# Fitting a helical minibinder to an Amycolatopsis cyclase

How can a small helical protein cover a greasy surface that has charges along its edges? This site on a cyclase from Amycolatopsis offers leucine, isoleucine and valine side chains in helices and loops, bordered by arginine, lysine and glutamate. A binder must bury the hydrocarbon while leaving those charged groups access to water or a partner.

Target sequence: MVTTEEQTRSSITIAAAPAVVMAAIADFESYPRWAAEIIHSEILEPGTDGRAHRVRMHIDAAAIRDEQVLRYRWDGDRSVQWTLESSRILHSLDGSYTLTATDAGTLVTYRLTLVLKVKVLGVLRRQAERIIIERALAGLARHVMAPAS

Starting binder, 77 residues: SAERLRRRFRRALRRALRYLRRREGRGGEVIRVLIRGAEQALDELDDVDDDDLDVFVEVQSFLFYLIVTHYRRHHHR

All structures and binding effects here were predicted by computation and are not experimental findings. Each candidate was made from the best design so far, called the baseline, and compared with it.

In the starting model, the binder's third helix supplied most of the interface, stretching from the target's Arg88 to its Arg135. From the second helix, binder Val33 and Gln40 met the target's stretch between Val120 and Leu124.

## 1. H70R

With H70R applied, predicted binding was maintained. In the third helix, binder His70 had touched target Ile131 and hydrogen-bonded to target Glu134. Arginine kept the first contact and turned the second into a salt bridge, perhaps an even trade between polar partners. The baseline stayed.

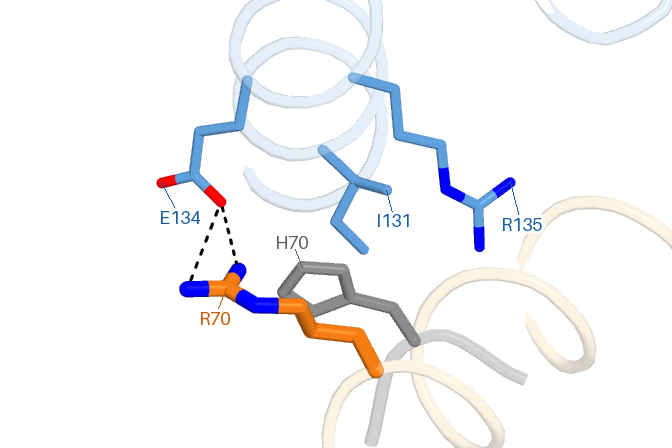
H70R beside target Ile131, Glu134 and Arg135, with the old side chain gray, the new one orange and target residues blue. These views use one predicted model apiece and draw its polar contacts as dashes; a bond that most other predictions lack is treated as absent in the text.

## 2. H75N

Carrying H75N, the modelled complex appeared as stable as the baseline. Neither side chain at this binder loop position made lasting contact with the target, which probably explains the indifference despite small shifts elsewhere. Histidine was retained.

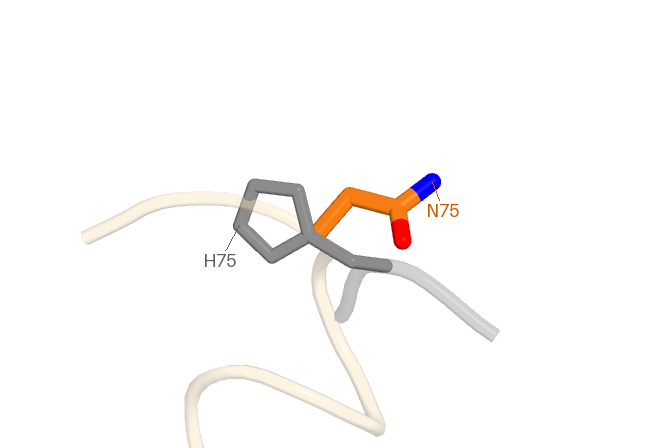
H75N, with no target residue close enough to draw.

## 3. V59A and I67M

The binder bearing V59A and I67M was predicted to stick less well than the baseline. Binder Val59 had nestled against target Ile89, Leu116 and Val118, which the shorter alanine hardly reached. Further along the third helix, methionine kept Ile67's contacts with target Leu124 and Gln127 but lost Ile131. Thinner hydrophobic packing is a plausible cause, although either mutation could have been responsible. Both were dropped.

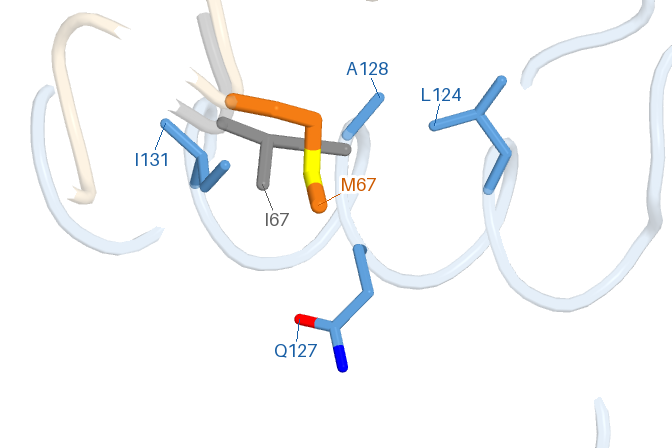
I67M among target Leu124, Gln127, Ala128 and Ile131.

## 4. L66W and R73Y

With L66W and R73Y applied, predicted binding was reduced. Tryptophan kept binder Leu66's partners, target Ala128, Ile131 and Ile132, and also reached target Glu37 and Arg135. Tyrosine removed binder Arg73's like-charge approach to Arg135 but found no regular partner.

Elsewhere, some contacts formed while others, including binder Phe56 with target Val118, disappeared. The bulky indole may have shifted the helix, but its effect was not isolated. Neither mutation was kept.

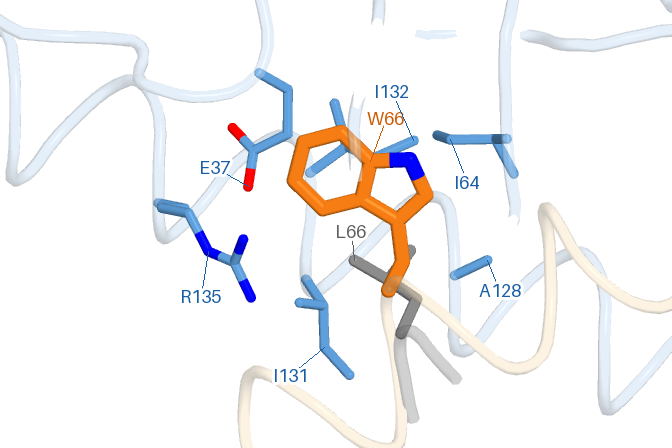
L66W near target Glu37, Ala128, Ile131, Ile132 and Arg135.

## 5. F56Y and E58D

Carrying F56Y and E58D, the complex appeared as stable as the baseline in the prediction. Both sit early in the third helix. Tyrosine preserved the ring's contact with target Val118, while aspartate, like glutamate, touched target Ile64 and paired with target Arg88. The chemistry was largely conserved, and the baseline stood.

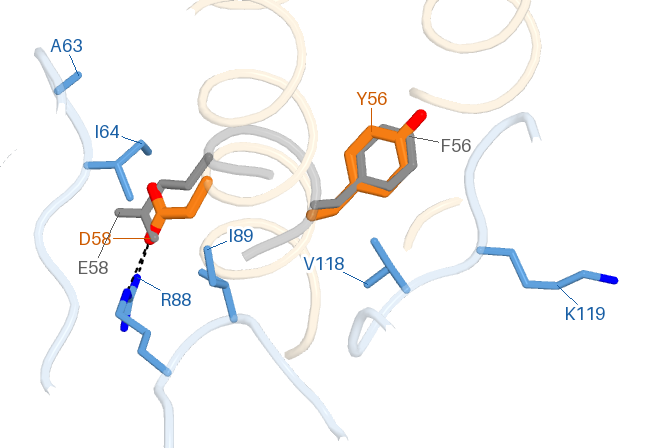
F56Y and E58D near target Ile64, Arg88 and Val118.

## 6. L66I

The binder bearing L66I was predicted to stick better than the baseline. Isoleucine retained leucine's contacts with target Ala128, Ile131 and Ile132, and a hydrogen bond involving the backbone appeared with target Arg135. Binder Ser61 now reached target Ile64, Tyr65 hydrogen-bonded to target Glu37, and Ile67 met target Ala128, although His70 lost its bond to target Glu134.

Isoleucine is leucine's size but branches nearer the backbone, so the gain probably reflected shape. This candidate became the baseline.

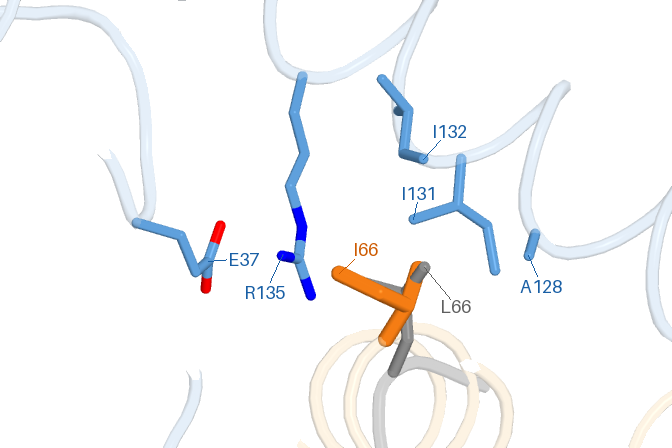
L66I against target Ala128, Ile131, Ile132 and Arg135.

## 7. V55I

With V55I applied, binding was presumably maintained, according to the model. Early in the third helix, binder Val55 had rested against target Lys117, whereas isoleucine touched Val118. The extra carbon seemingly just exchanged neighbours, and valine stayed.

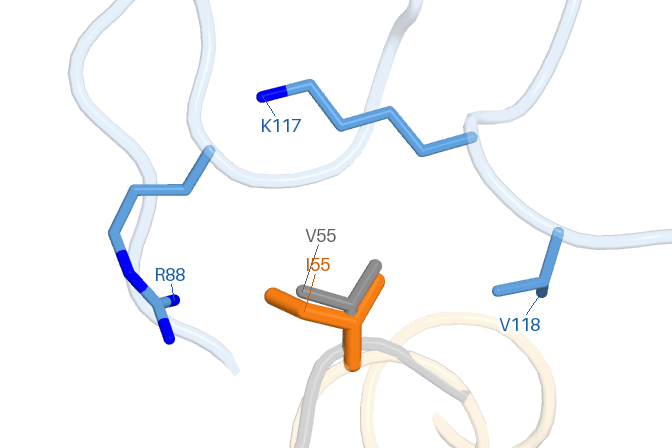
V55I near target Arg88, Lys117 and Val118.

## 8. L34V

Carrying L34V, the computed complex appeared as stable as the baseline. At this second-helix position, leucine and valine both only grazed target Leu124, so shortening the side chain probably cost little buried surface. Leucine remained.

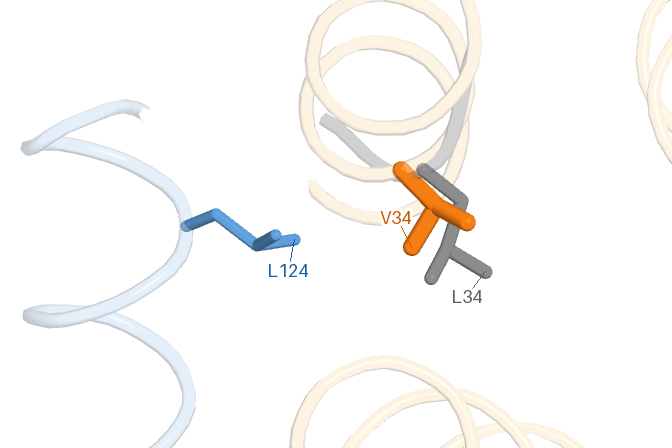
L34V beside target Leu124.

## 9. I67V

The binder bearing I67V was expected to stick as well as the baseline. Valine gave up target Leu124 but held Gln127, Ala128 and Ile131. A smaller branched side chain apparently covered enough of this target helix, but it was not adopted.

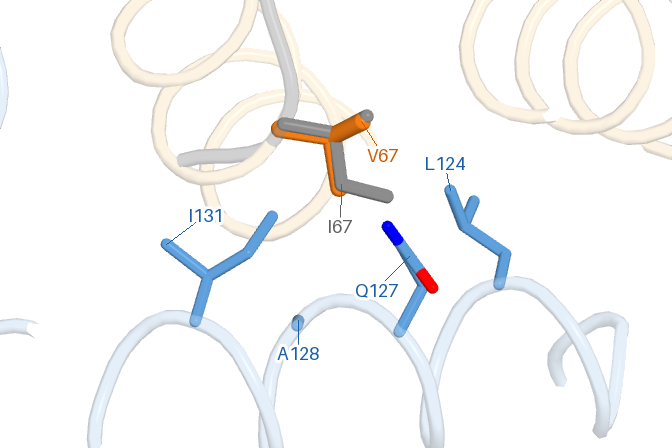
I67V facing target Leu124, Gln127, Ala128 and Ile131.

## 10. E58L

With E58L applied, predicted binding was unchanged. Binder Glu58's salt bridge to target Arg88 and contact with target Ile64 gave way to a leucine contact with target Ile89. New hydrophobic burial may have offset the lost ion pair, which is often worth little when exposed to water. Glutamate stayed.

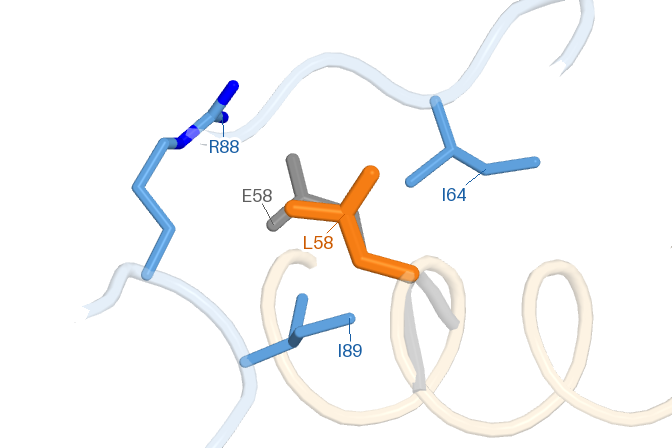
E58L near target Ile64, Arg88 and Ile89.

## 11. S61T

Carrying S61T, the modelled complex appeared no more or less stable than the baseline. Midway along the third helix, threonine touched target Ala63 where serine had touched target Ile64. Binder Gln60 gained a hydrogen bond to target Lys119's backbone, while Tyr65 lost its bond to target Glu37. Such exchanges may have cancelled, and serine was retained.

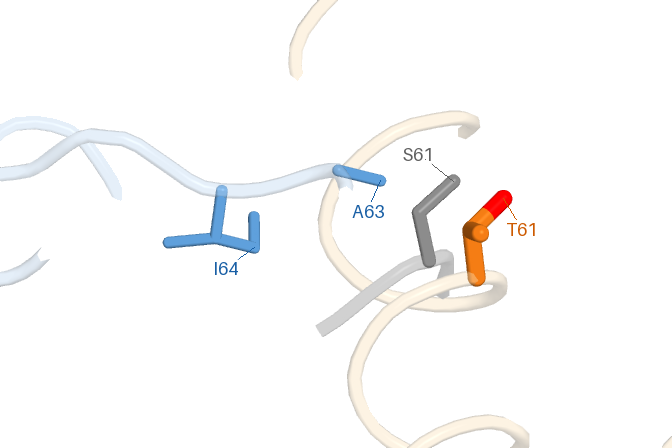
S61T beside target Ala63 and Ile64.

## 12. V30K

The binder bearing V30K was predicted to stick worse than the baseline. In the second helix, Val30 had only brushed target Gln127, and lysine made no persistent contact. Binder Phe64 lost target Leu124, while Leu63 gained target Leu116. These small changes do not clearly explain the decline. The mutation was discarded.

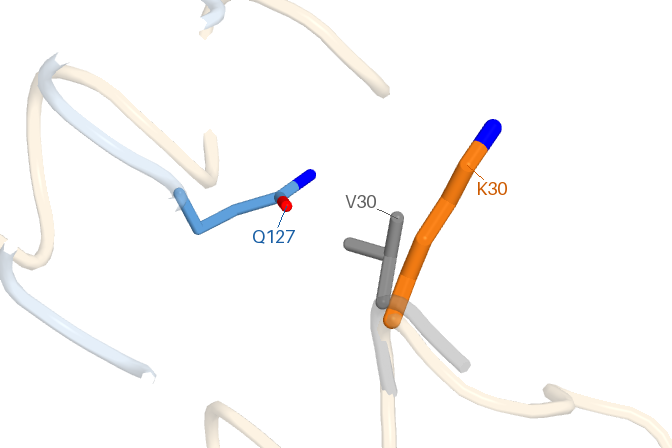
V30K near target Gln127.

## 13. L63F

With L63F applied, predicted binding was enhanced. In the middle of the third helix, binder Leu63 had touched target Val120 and Leu124. Phenylalanine held both and extended to target Leu116, Arg125 and Ala128, suggesting that its broad ring filled a hydrophobic hollow that leucine had only partly occupied.

Binder Glu44 also met target Lys119, while Tyr65's hydrogen bond to target Glu37 vanished. This candidate became the baseline, carrying L66I and L63F.

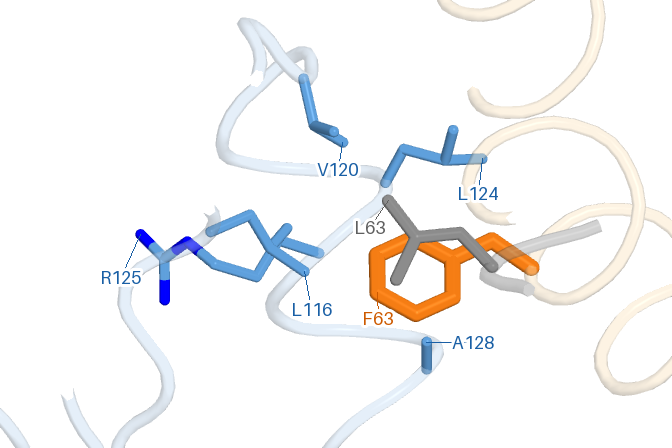
L63F among target Leu116, Val120, Leu124, Arg125 and Ala128.

## 14. Y65S

Carrying Y65S, the complex was predicted to be as stable as the baseline. Binder Tyr65 had leaned on target Ala62, which serine scarcely reached, and binder Thr69 lost its hydrogen bond to target Arg135. Neither interaction seems to have contributed much. Tyrosine stayed.

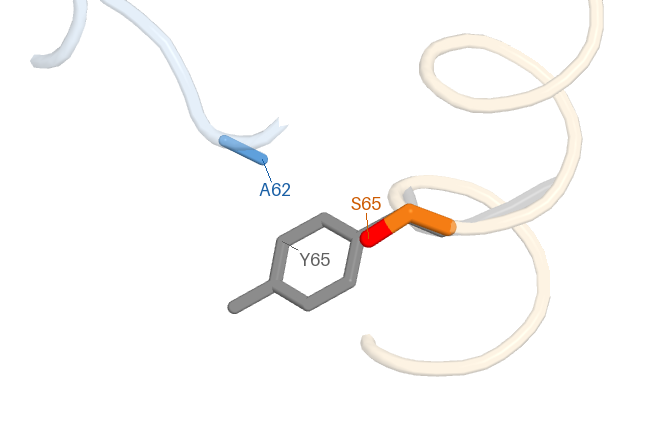
Y65S beside target Ala62.

## 15. Q40S and F62Y

The binder bearing Q40S and F62Y was predicted to stick better than the baseline. In the second helix, serine preserved glutamine's contact with target Leu121. In the third, tyrosine kept Phe62's contacts with target Ala61 and Ile64, while also touching and hydrogen-bonding to target Glu37.

A hydroxyl on a buried ring can reach a neighbouring carboxylate without sacrificing packing. That is an attractive explanation, but the mutations were never tested separately. Both entered the baseline.

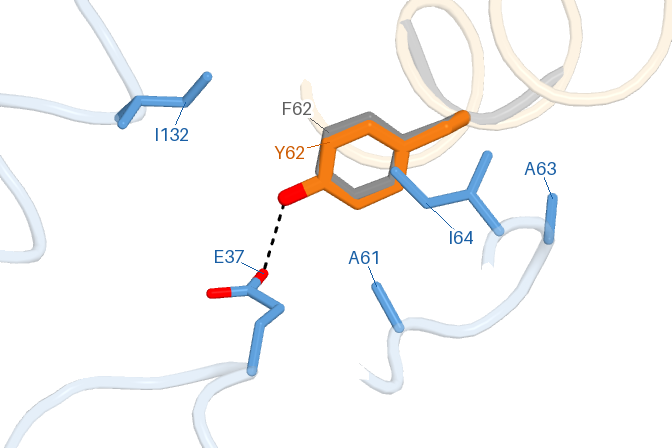
F62Y near target Glu37, Ala61 and Ile64.

## 16. H70R

With H70R applied to this baseline, predicted binding was again maintained. Binder His70 now touched only target Ile131. Arginine kept that contact and added a salt bridge to target Glu134, yet brought no clear gain, perhaps because water competed for the charges. Histidine stayed.

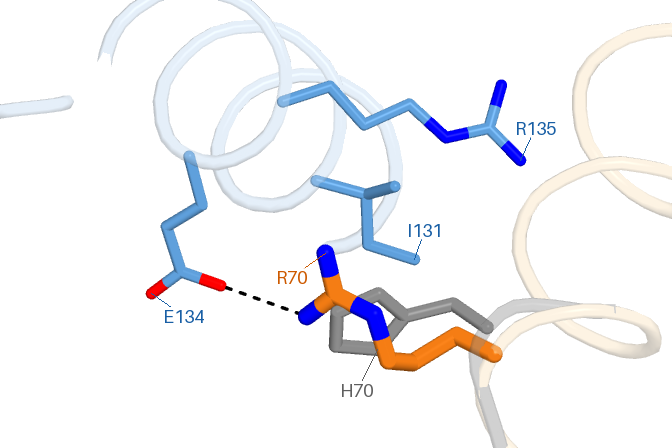
H70R near target Ile131, Glu134 and Arg135.

## What this target wants from a binder

The best design was candidate 15, carrying Q40S, F62Y, L63F and L66I. It was predicted to bind far better than the start, with a confidently modelled interface.

Final binder: SAERLRRRFRRALRRALRYLRRREGRGGEVIRVLIRGAESALDELDDVDDDDLDVFVEVQSYFFYIIVTHYRRHHHR

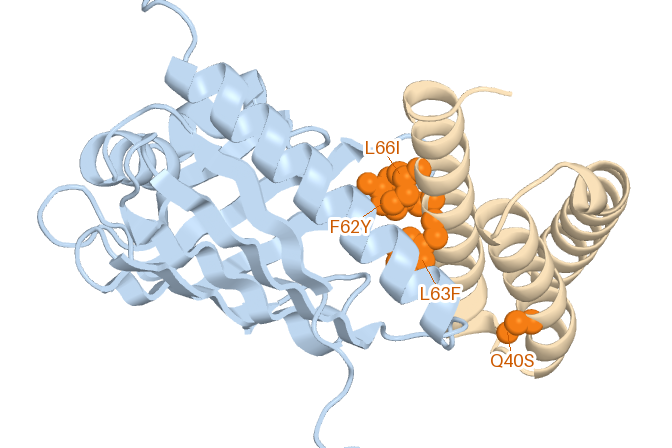
The final complex, with the target pale blue, the binder pale orange and side chains that differ from the start as orange spheres.

The predictions favor a hydrophobic face along the binder's third helix. Position 63 suits an aromatic ring reaching between target Leu116 and Leu124, and position 66 suits isoleucine against target Ala128 and Ile132. Binder Val59 covers target Ile89, Leu116 and Val118, while isoleucine or valine at 67 covers target Ile131. Tyrosine at 62, favored together with serine at 40, bridges the nonpolar surface and target Glu37.

The edges appear more forgiving. Binder positions 55, 56, 58, 61, 65 and 70 tolerated substitution, and neither adding a salt bridge to target Glu134 nor removing one to target Arg88 clearly mattered. The predictions disfavor lysine at binder position 30, alanine at 59 combined with methionine at 67, and tryptophan at 66 combined with tyrosine at 73. Overall, they favor side chains shaped to fit the hydrophobic centre over sheer bulk or extra charge pairs.